# Fitting a Minibinder to 3-Dehydroquinate Dehydratase

How does a small protein hold on to a surface that is both oily and charged? On bacterial 3-dehydroquinate dehydratase, our site is a largely helical patch where alanine, glycine, leucine and methionine lie among glutamates and arginines. A partner has to cover nonpolar atoms without stranding charges away from water.

The target sequence: MNENRTIALLHGCNLNLLGERDPEQYGEKKLGELEREFVNAARRGGISCITFQTNHEGELIEKIHELRKRVDGMVINPGAWTHYSYALHDALEMVAAPVVEVHLSDVANRKEEWRRHSVISDVCDLTISGKGMEGYMEALAWLTQRFGTGKADPSLRSG

The starting minibinder, 92 residues long: GGEEEEEELEEIEELLEERYEELVEEARRESKSESELEIALAVLNFVILVLRNLSSAGEESIRFRRKVLELARKGEFTYKIMFLFLFGYPPN

Folding the sequences together gives this model.
């Protein structure tokens, strides 16, 4: 049923140090472990994954450009770029497939006001925060129900 | 696989047919918003996808399939418990 489907799992700045940050906010799991668990869960459902993390905003944007018409779904945790990167907002808007924004921490309850706002949520089809690893797995499950229905790619619409 | 594994796959399909409406109703009862309901139904359908994608090959697939059947026979087969199984957190 989901043969040949691919989901991208993208992580932004500082998430390469997951497992070395405040465990109350980010847990103790390292990024590699999180990625492996996500990929293994997807594989059990017959779904292939591409994973990518960078601390360079332009690299994340270029990766999104590369994948925007080549994946069936995207899960993204952009780190702090969530809160101020309109360049990321515009890149995600161009993705032809559904996009789920995920955050490990409960951003609504963070001390800094700027952490409570996402500038990308309005171009994502779903936002999940504060559920740790479970949020990533919920994103995976949600995307499997949306294959083929994604963000309408303007170049694929009639007319 | 063998004849035994084909029988187990058939038993899982029968289980899914018997329990599906109950699992959907559980998701509706527990959801407090449309978004929560969409996620809960997606999780249920993903669990079903994994169960149908199980092959007769692989020790892990055999153990997972048999644990699902054990939980179903005990009346402990819920979508939440199955969701935890997918992430390696078996209920025991």
């Amino acid at each position: 049923m989901n043969e040949n489907r691919t989901i991208a799992l993208l992580h932004g700045c500082n998430l390469n140090l997951l497992g070395e940050r405040d465990p109350e906010q980010y847990g103790e799991k390292k990024l590699g472990e999180l990625e492996r668990e996500f990929v293994n869960a997807a594989r059990r459902g017959g779904i292939s994954c591409i994973t990518f993390q960078t601390n360079h905003e332009g690299e994340l944007i270029e990766k999104i450009h590369e994948l925007r018409k080549r994946v069936d779904g995207m899960v993204i945790n952009p780190g702090a770029w969530t809160h101020y990167s309109y360049a990321l907002h515009d890149a995600l808007e161009m993705v032809a497939a559904p996009v789920v924004e995920v955050h490990l921490s409960d951003v609504a309850n963070r001390k800094e006001e700027w952490r409570r706002h996402s500038v990308i949520s309005d171009v994502c089809d779903l936002t999940i925060s504060g559920k740790g690893m479970e949020g990533y797995m919920e994103a995976l499950a949600w995307l499997t129900q949306r294959f083929g229905t994604g963000k309408a790619d303007p170049s694929l619409r009639s007319g | 696989g063998g004849e035994e594994e084909e029988e187990e796959l058939e038993e899982i399909e029968e289980l899914l047919e018997e329990r599906y409406e109950e699992l959907v109703e559980e998701a509706r009862r527990e959801s407090k918003s449309e978004s929560e309901l969409e996620i809960a139904l997606a999780v249920l359908n993903f669990v079903i996808l994994v169960l149908r994608n199980l092959s007769s090959a692989g020790e892990e697939s055999i153990r997972f399939r048999r644990k699902v059947l054990e939980l179903a026979r005990k009346g402990e087969f819920t979508y939440k418990i199955m969701f935890l199984f997918l992430f390696g957190y078996p209920p025991n």

Nothing here is measured; structures and binding outcomes alike are computational predictions. A script chooses the swaps, and we compare each variant with the best design so far, which we call the reference. Every swap is in the binder, which meets the target mainly through its second and fourth helices.

## The polar edges

We begin in helix 2, with arginine in place of Glu38 and tyrosine in place of Asn45. Predicted binding is about the same. Arginine gives up the salt bridge to target Arg146 and the contact with target Trp142, while tyrosine only grazes target Gln145, the asparagine's hydrogen-bond partner. A new hydrogen bond from binder Tyr79 to target Glu138 may compensate. The starting design remains the reference.

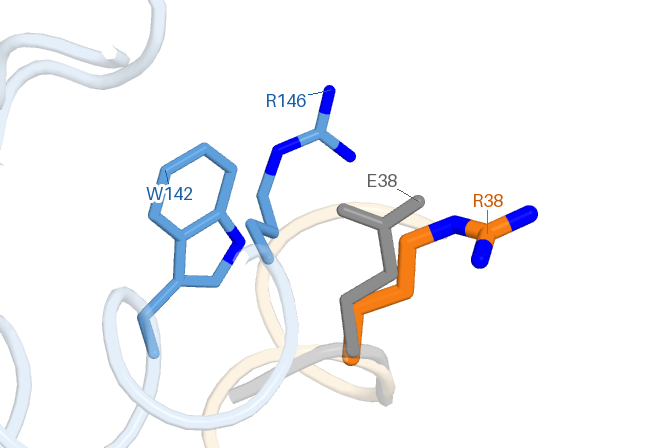
Arginine in place of binder Glu38, with the old side chain gray, the new one orange, and target Trp142 and Arg146 blue. The close-ups each come from a single predicted structure, whose polar contacts are dashed; the description keeps to bonds found in a majority of the models.

Now take tyrosine in place of Ile39, in helix 2, and leucine in place of Glu60, in helix 3. The pair is predicted to weaken binding greatly. Isoleucine lies against target Leu126 and Glu138, and the glutamate pairs with target Arg44; with both replaced, the model finds no reliable placement. The ring's bulk, the lost charge, or both could be responsible.

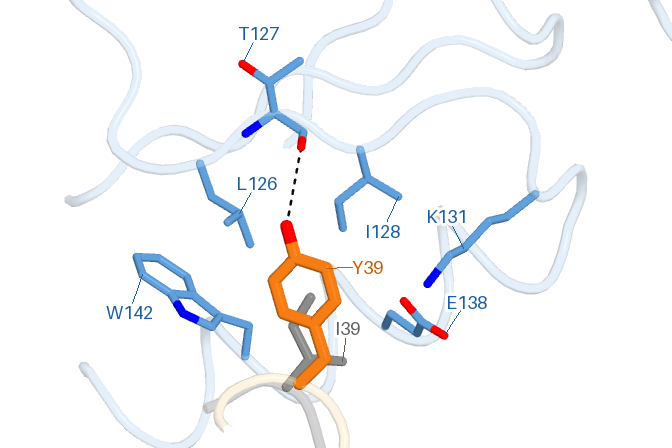
Tyrosine in place of binder Ile39, with target Leu126, Ile128 and Glu138.

## The face of helix 2 and its neighbors

With valine in place of both Ile39 and Phe46, we get a far poorer predicted binder. Binder Val39 keeps the isoleucine's partners. The phenylalanine, however, spans target Gly45, Leu140, Ala141 and Thr144, and valine reaches only the alanine. Binder Leu49 and Val50 lose their contacts too. That points toward the missing ring, although the two swaps are not separated.

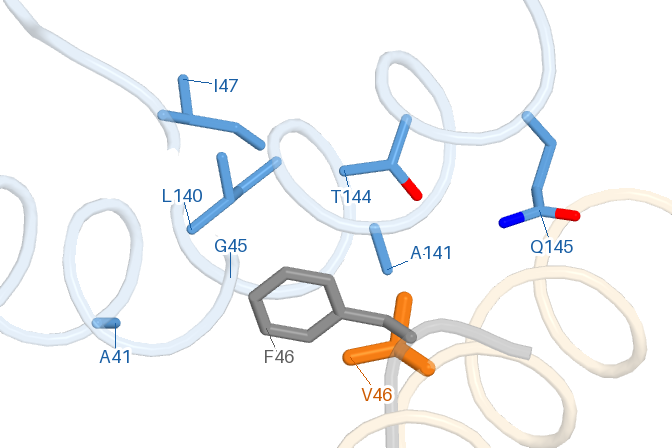
Valine in place of binder Phe46, with target Gly45, Leu140, Ala141 and Thr144.

Next comes lysine in place of Ala42, with histidine in place of Phe87 in helix 4. By the model, this variant is much less likely to bind. In the reference, the alanine sits against target Ala141 and the phenylalanine against target Met137. The variant has no dependable pose, plausibly because both nonpolar contacts receive polar groups, and lysine needs far more room than alanine.

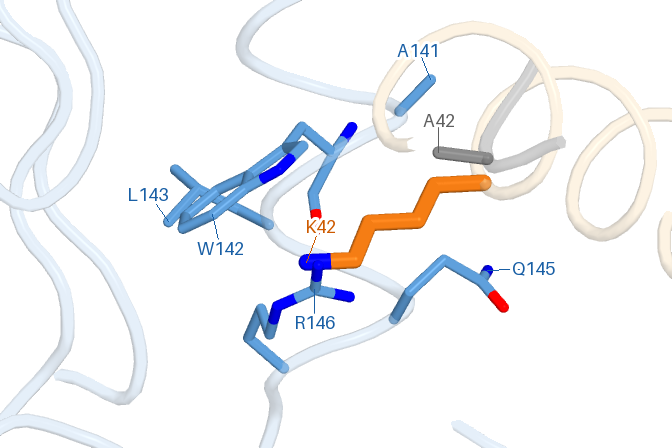
Lysine in place of binder Ala42, laid onto the reference pose beside target Ala141, Trp142 and Gln145.

Valine in place of Phe46 returns, this time with serine in place of Glu60. The combination is computed to be strongly unfavorable, and its position on the target is uncertain. Valine cannot cover what the ring covers, and serine cannot form the salt bridge to target Arg44, so the binder probably loses two supports at once.

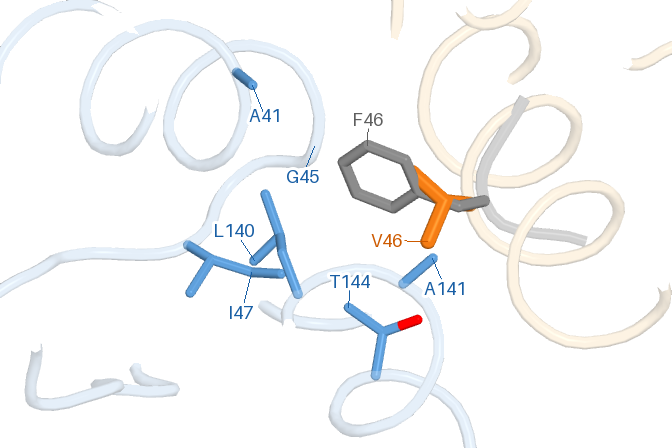
Valine in place of binder Phe46, overlaid on the reference pose with target Gly45, Leu140 and Ala141.

What about isoleucine in place of Phe46 and glutamine in place of Leu49? This is expected to be a much weaker binder. The original residues, a helical turn apart, both rest on target Gly45, whose lack of a side chain lets them approach the backbone. No convincing complex emerges; a branched side chain and an amide may cover that surface poorly.

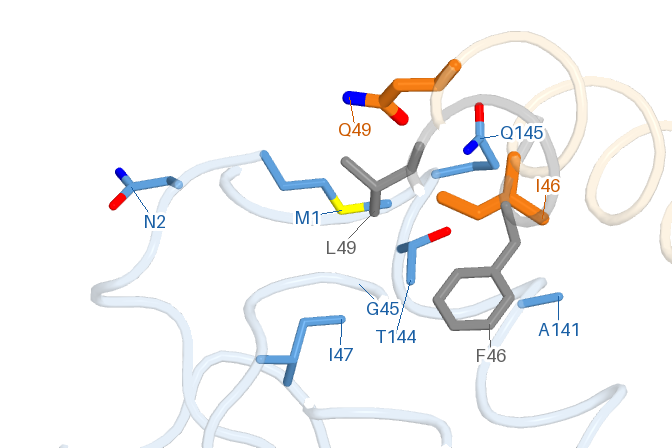
Isoleucine in place of binder Phe46 and glutamine in place of Leu49, with target Gly45, Ala141 and Thr144.

At the same positions, lysine in place of Phe46 and isoleucine in place of Leu49 are predicted to weaken binding sharply. The model cannot place this variant with confidence. Isoleucine preserves the leucine's oily character, so suspicion falls more on lysine, which would bring a charge to the ring's seat beside target Leu140 and Ala141.

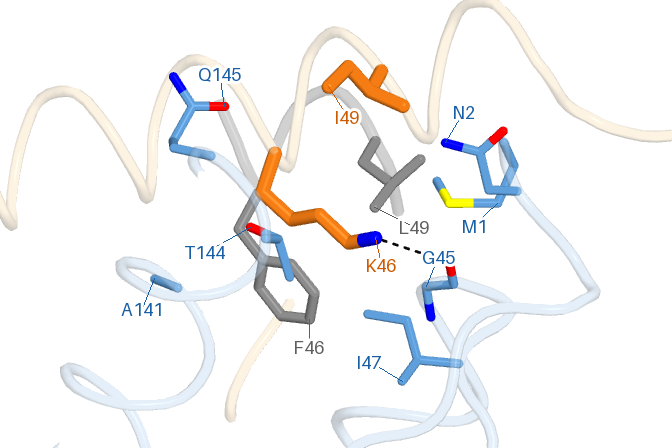
Lysine in place of binder Phe46 and isoleucine in place of Leu49, with target Gly45, Ile47 and Ala141.

## Where helices 2 and 4 share the surface

Consider aspartate in place of Glu38 and, in helix 4, leucine in place of Phe83. Together they are computed to be favorable. The shorter aspartate only brushes target Trp142 and Arg146, losing the salt bridge. Leucine trades the ring's contacts with target Met137 and Glu138 for one with target Glu134. Binder Lys80 also settles against that glutamate, and binder Tyr79 hydrogen-bonds to target Glu138. Helix 4 may simply sit better, though neither swap is tested alone. Both carry forward into the new reference.

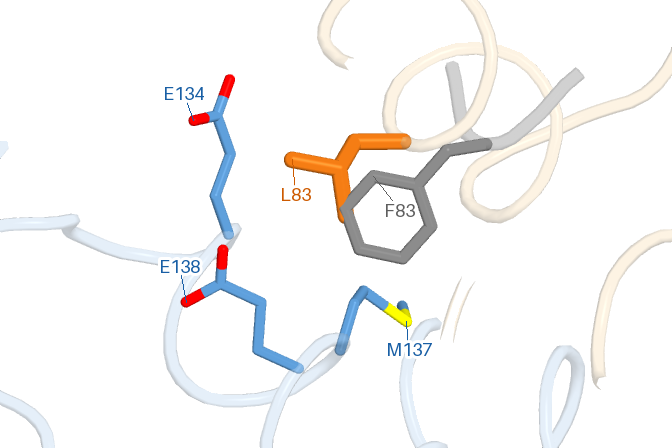
Leucine in place of binder Phe83, with target Glu134, Met137 and Glu138.

Back in helix 2, threonine in place of Val43 and glutamine in place of Phe46 make a far poorer predicted binder. In this reference, the valine touches target Glu138 and Ala141, and the ring reaches target Ala41 as well as its earlier partners. The variant's docking is unresolved. Both swaps add polar groups that might shed water without finding hydrogen bonds in return.

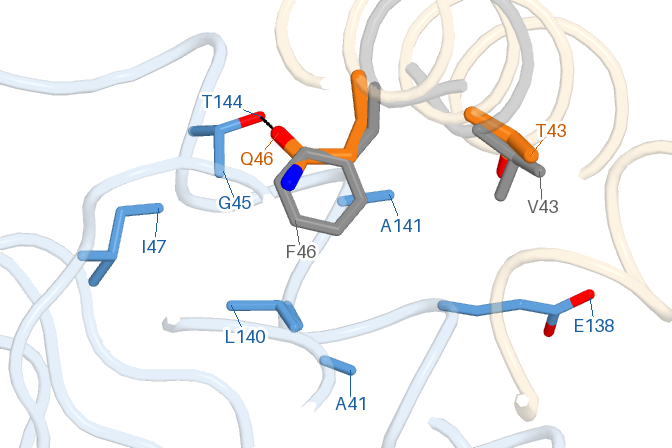
Glutamine in place of binder Phe46 and threonine in place of Val43, with target Ala41, Glu138 and Ala141.

Glutamate in place of Ile39 comes with leucine in place of Val50, and the design is much less likely to bind, by the model. The isoleucine contacts target Leu126, Ile128 and Glu138, while the valine leans on target Arg44. We have no trustworthy new pose, but an acid would seem ill suited to two hydrocarbon side chains and another acid.

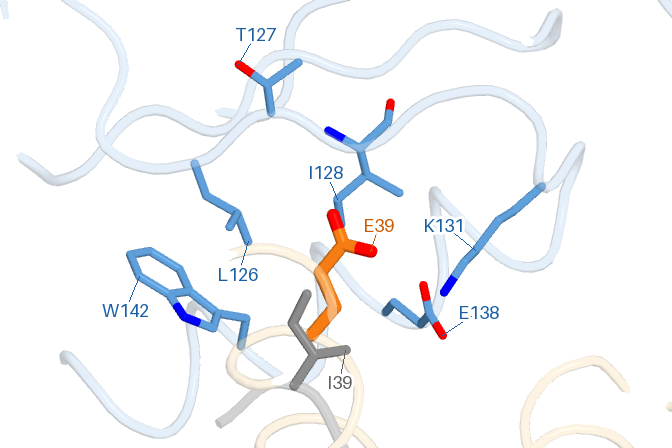
Glutamate in place of binder Ile39, laid onto the reference pose near target Leu126, Ile128 and Glu138.

Now put lysine in place of Tyr79 in helix 4, and glutamate in place of Tyr89 in the following loop. The result is expected to be a weaker binder. Lysine turns the hydrogen bond with target Glu138 into a salt bridge, but also approaches target Lys131. The new glutamate lies near target Glu37, whereas the loop tyrosine has no lasting partner, and binder Lys80 leaves target Glu134. Repulsion between like charges may outweigh the new attraction.

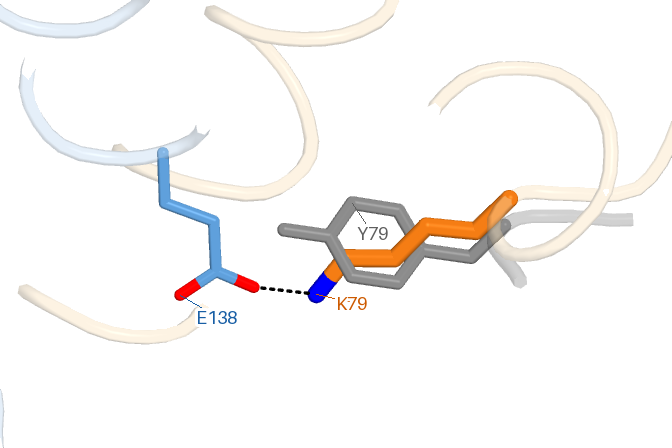
Lysine in place of binder Tyr79, with target Glu138.

Isoleucine in place of Ala42 and lysine in place of Val43 are computed to be highly unfavorable. Isoleucine extends beyond target Ala141 to Trp142 and Gln145, and lysine leaves that alanine while forming salt bridges with target Glu134 and Glu138. Yet the binder shifts: its Ile39 loses target Leu126 and Ile128, and its Phe46 loses target Ala41. The larger side chains appear to gain local contacts at the expense of the overall fit.

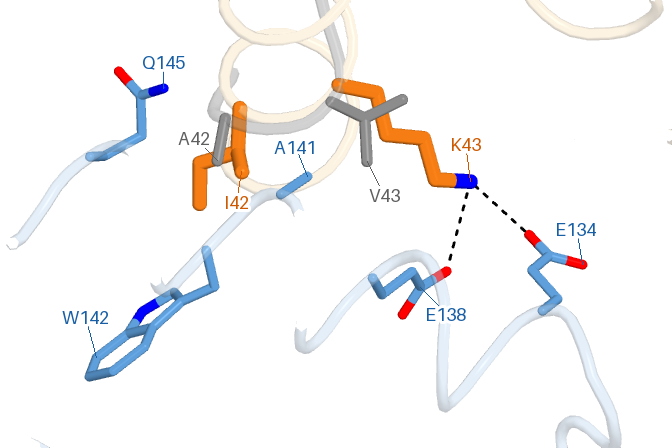
Isoleucine in place of binder Ala42 and lysine in place of Val43, with target Glu134, Glu138 and Ala141.

## Helix 4, its loops and the rim of helix 2

Glutamate in place of Asp38, with methionine in place of Phe87, is predicted to strengthen binding. The longer acid recovers the salt bridge to target Arg146. Methionine touches target Met133, Glu134 and Met137, just as the ring does, so the contacts do not explain any benefit there. The recovered charge pair may help, as may methionine's flexibility, but we cannot divide the credit. This variant becomes the reference.

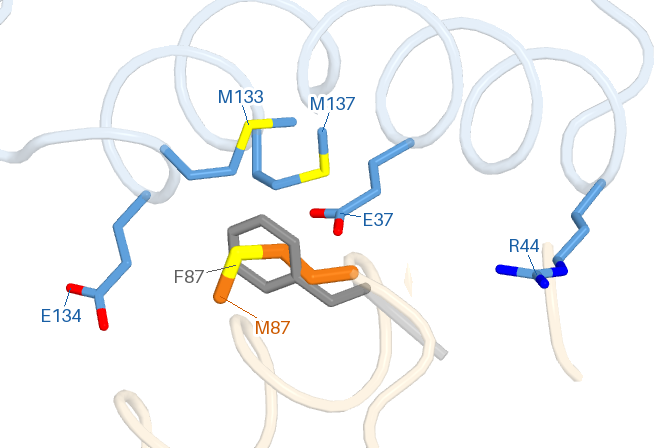
Methionine in place of binder Phe87, with target Met133, Glu134 and Met137.

With proline in place of Ile39 and glutamate in place of Tyr79, we have a poorer predicted binder. Proline loses target Leu126 and Ile128 and scarcely reaches target Glu138, which also loses its hydrogen bond from the tyrosine. Some contacts form elsewhere, but binder Val43 and Phe46 surrender part of their packing. Proline, lacking a backbone hydrogen-bond donor, may disturb helix 2.

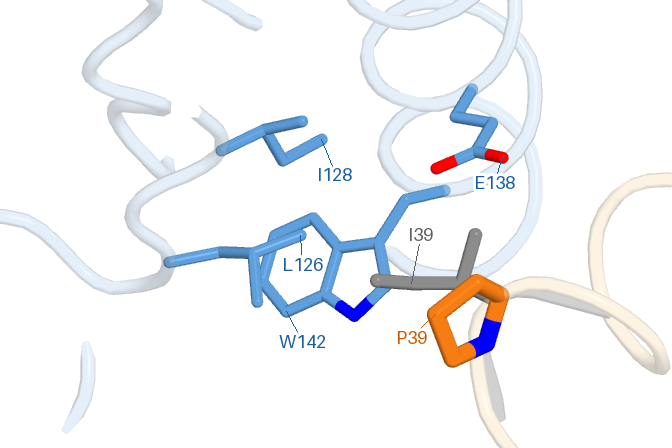
Proline in place of binder Ile39, with target Leu126, Ile128 and Glu138.

Glutamate in place of Tyr79 appears again, beside serine in place of the loop residue Thr78. This pairing is computed to be unfavorable. Neither threonine nor serine holds a steady contact, and hydrogen bonds rearrange elsewhere. The likelier cause is the glutamate, which replaces a hydrogen bond to target Glu138 with a nearby negative charge.

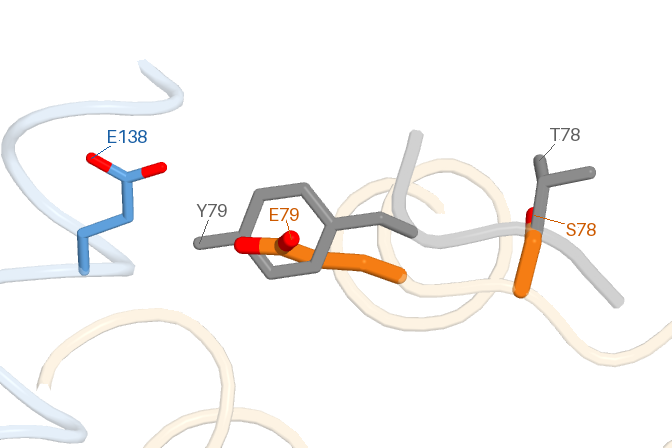
Glutamate in place of binder Tyr79 and serine in place of Thr78, with target Glu138.

Serine in place of Leu83 and phenylalanine in place of Tyr89 are predicted to weaken binding. Serine loses the leucine's contact with target Glu134. Phenylalanine lacks the tyrosine's hydroxyl, and a hydrogen bond to target Lys29, present in this reference, disappears. Binder Tyr79 and Lys80 also release their target glutamates, suggesting that helix 4 loosens, even as binder Glu38 gains contact with target Trp142.

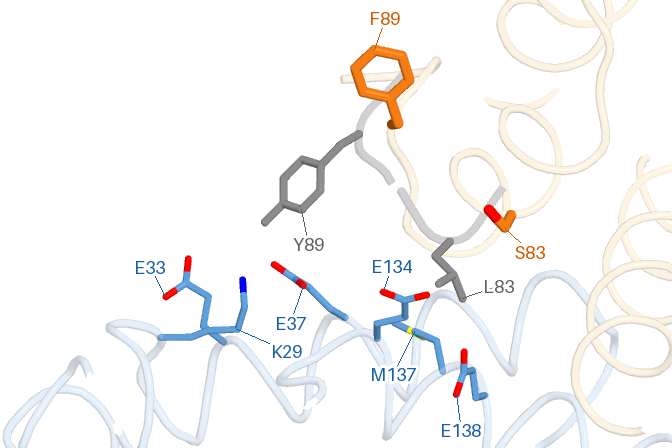
Serine in place of binder Leu83 and phenylalanine in place of Tyr89, with target Lys29, Glu134 and Glu138.

## The whole interface

The best design has leucine in place of Phe83 and methionine in place of Phe87, with its original Glu38 restored. It is a better predicted binder than the start, and its interface is modelled with confidence.

Its sequence: GGEEEEEELEEIEELLEERYEELVEEARRESKSESELEIALAVLNFVILVLRNLSSAGEESIRFRRKVLELARKGEFTYKIMLLFLMGYPPN

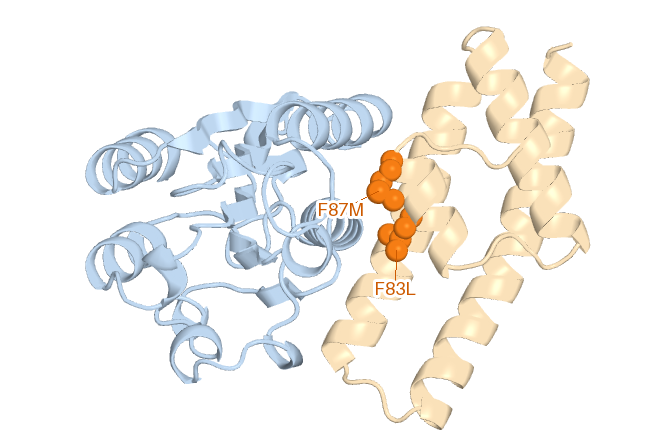
The final complex, with the target pale blue, the binder pale orange, and side chains that differ from the start as orange spheres.

So what does this target want? Since the swaps come in pairs, lessons about single positions are inferences. The predictions favor a nonpolar face on binder helix 2: isoleucine at 39, small alanine and valine at 42 and 43, and phenylalanine at 46 spreading across target Gly45, Leu140 and Ala141, with binder Leu49 and Val50 alongside. Every variant lacking that ring is expected to bind far more weakly.

On binder helix 4, they favor leucine at 83 and methionine at 87, covering the region around target Glu134 and Met137. Around the edge, they favor matched polar partners: binder Tyr79 with target Glu138, binder Lys80 with target Glu134, and binder Tyr89 with target Lys29. Binder Glu38 suits target Arg146, though that salt bridge appears dispensable.

The predictions argue against polar groups, proline or added bulk on the nonpolar face of helix 2, and against acids near target Glu37 or Glu138. A new salt bridge is not enough to improve predicted binding when it comes with repulsive neighbors or a displaced helix.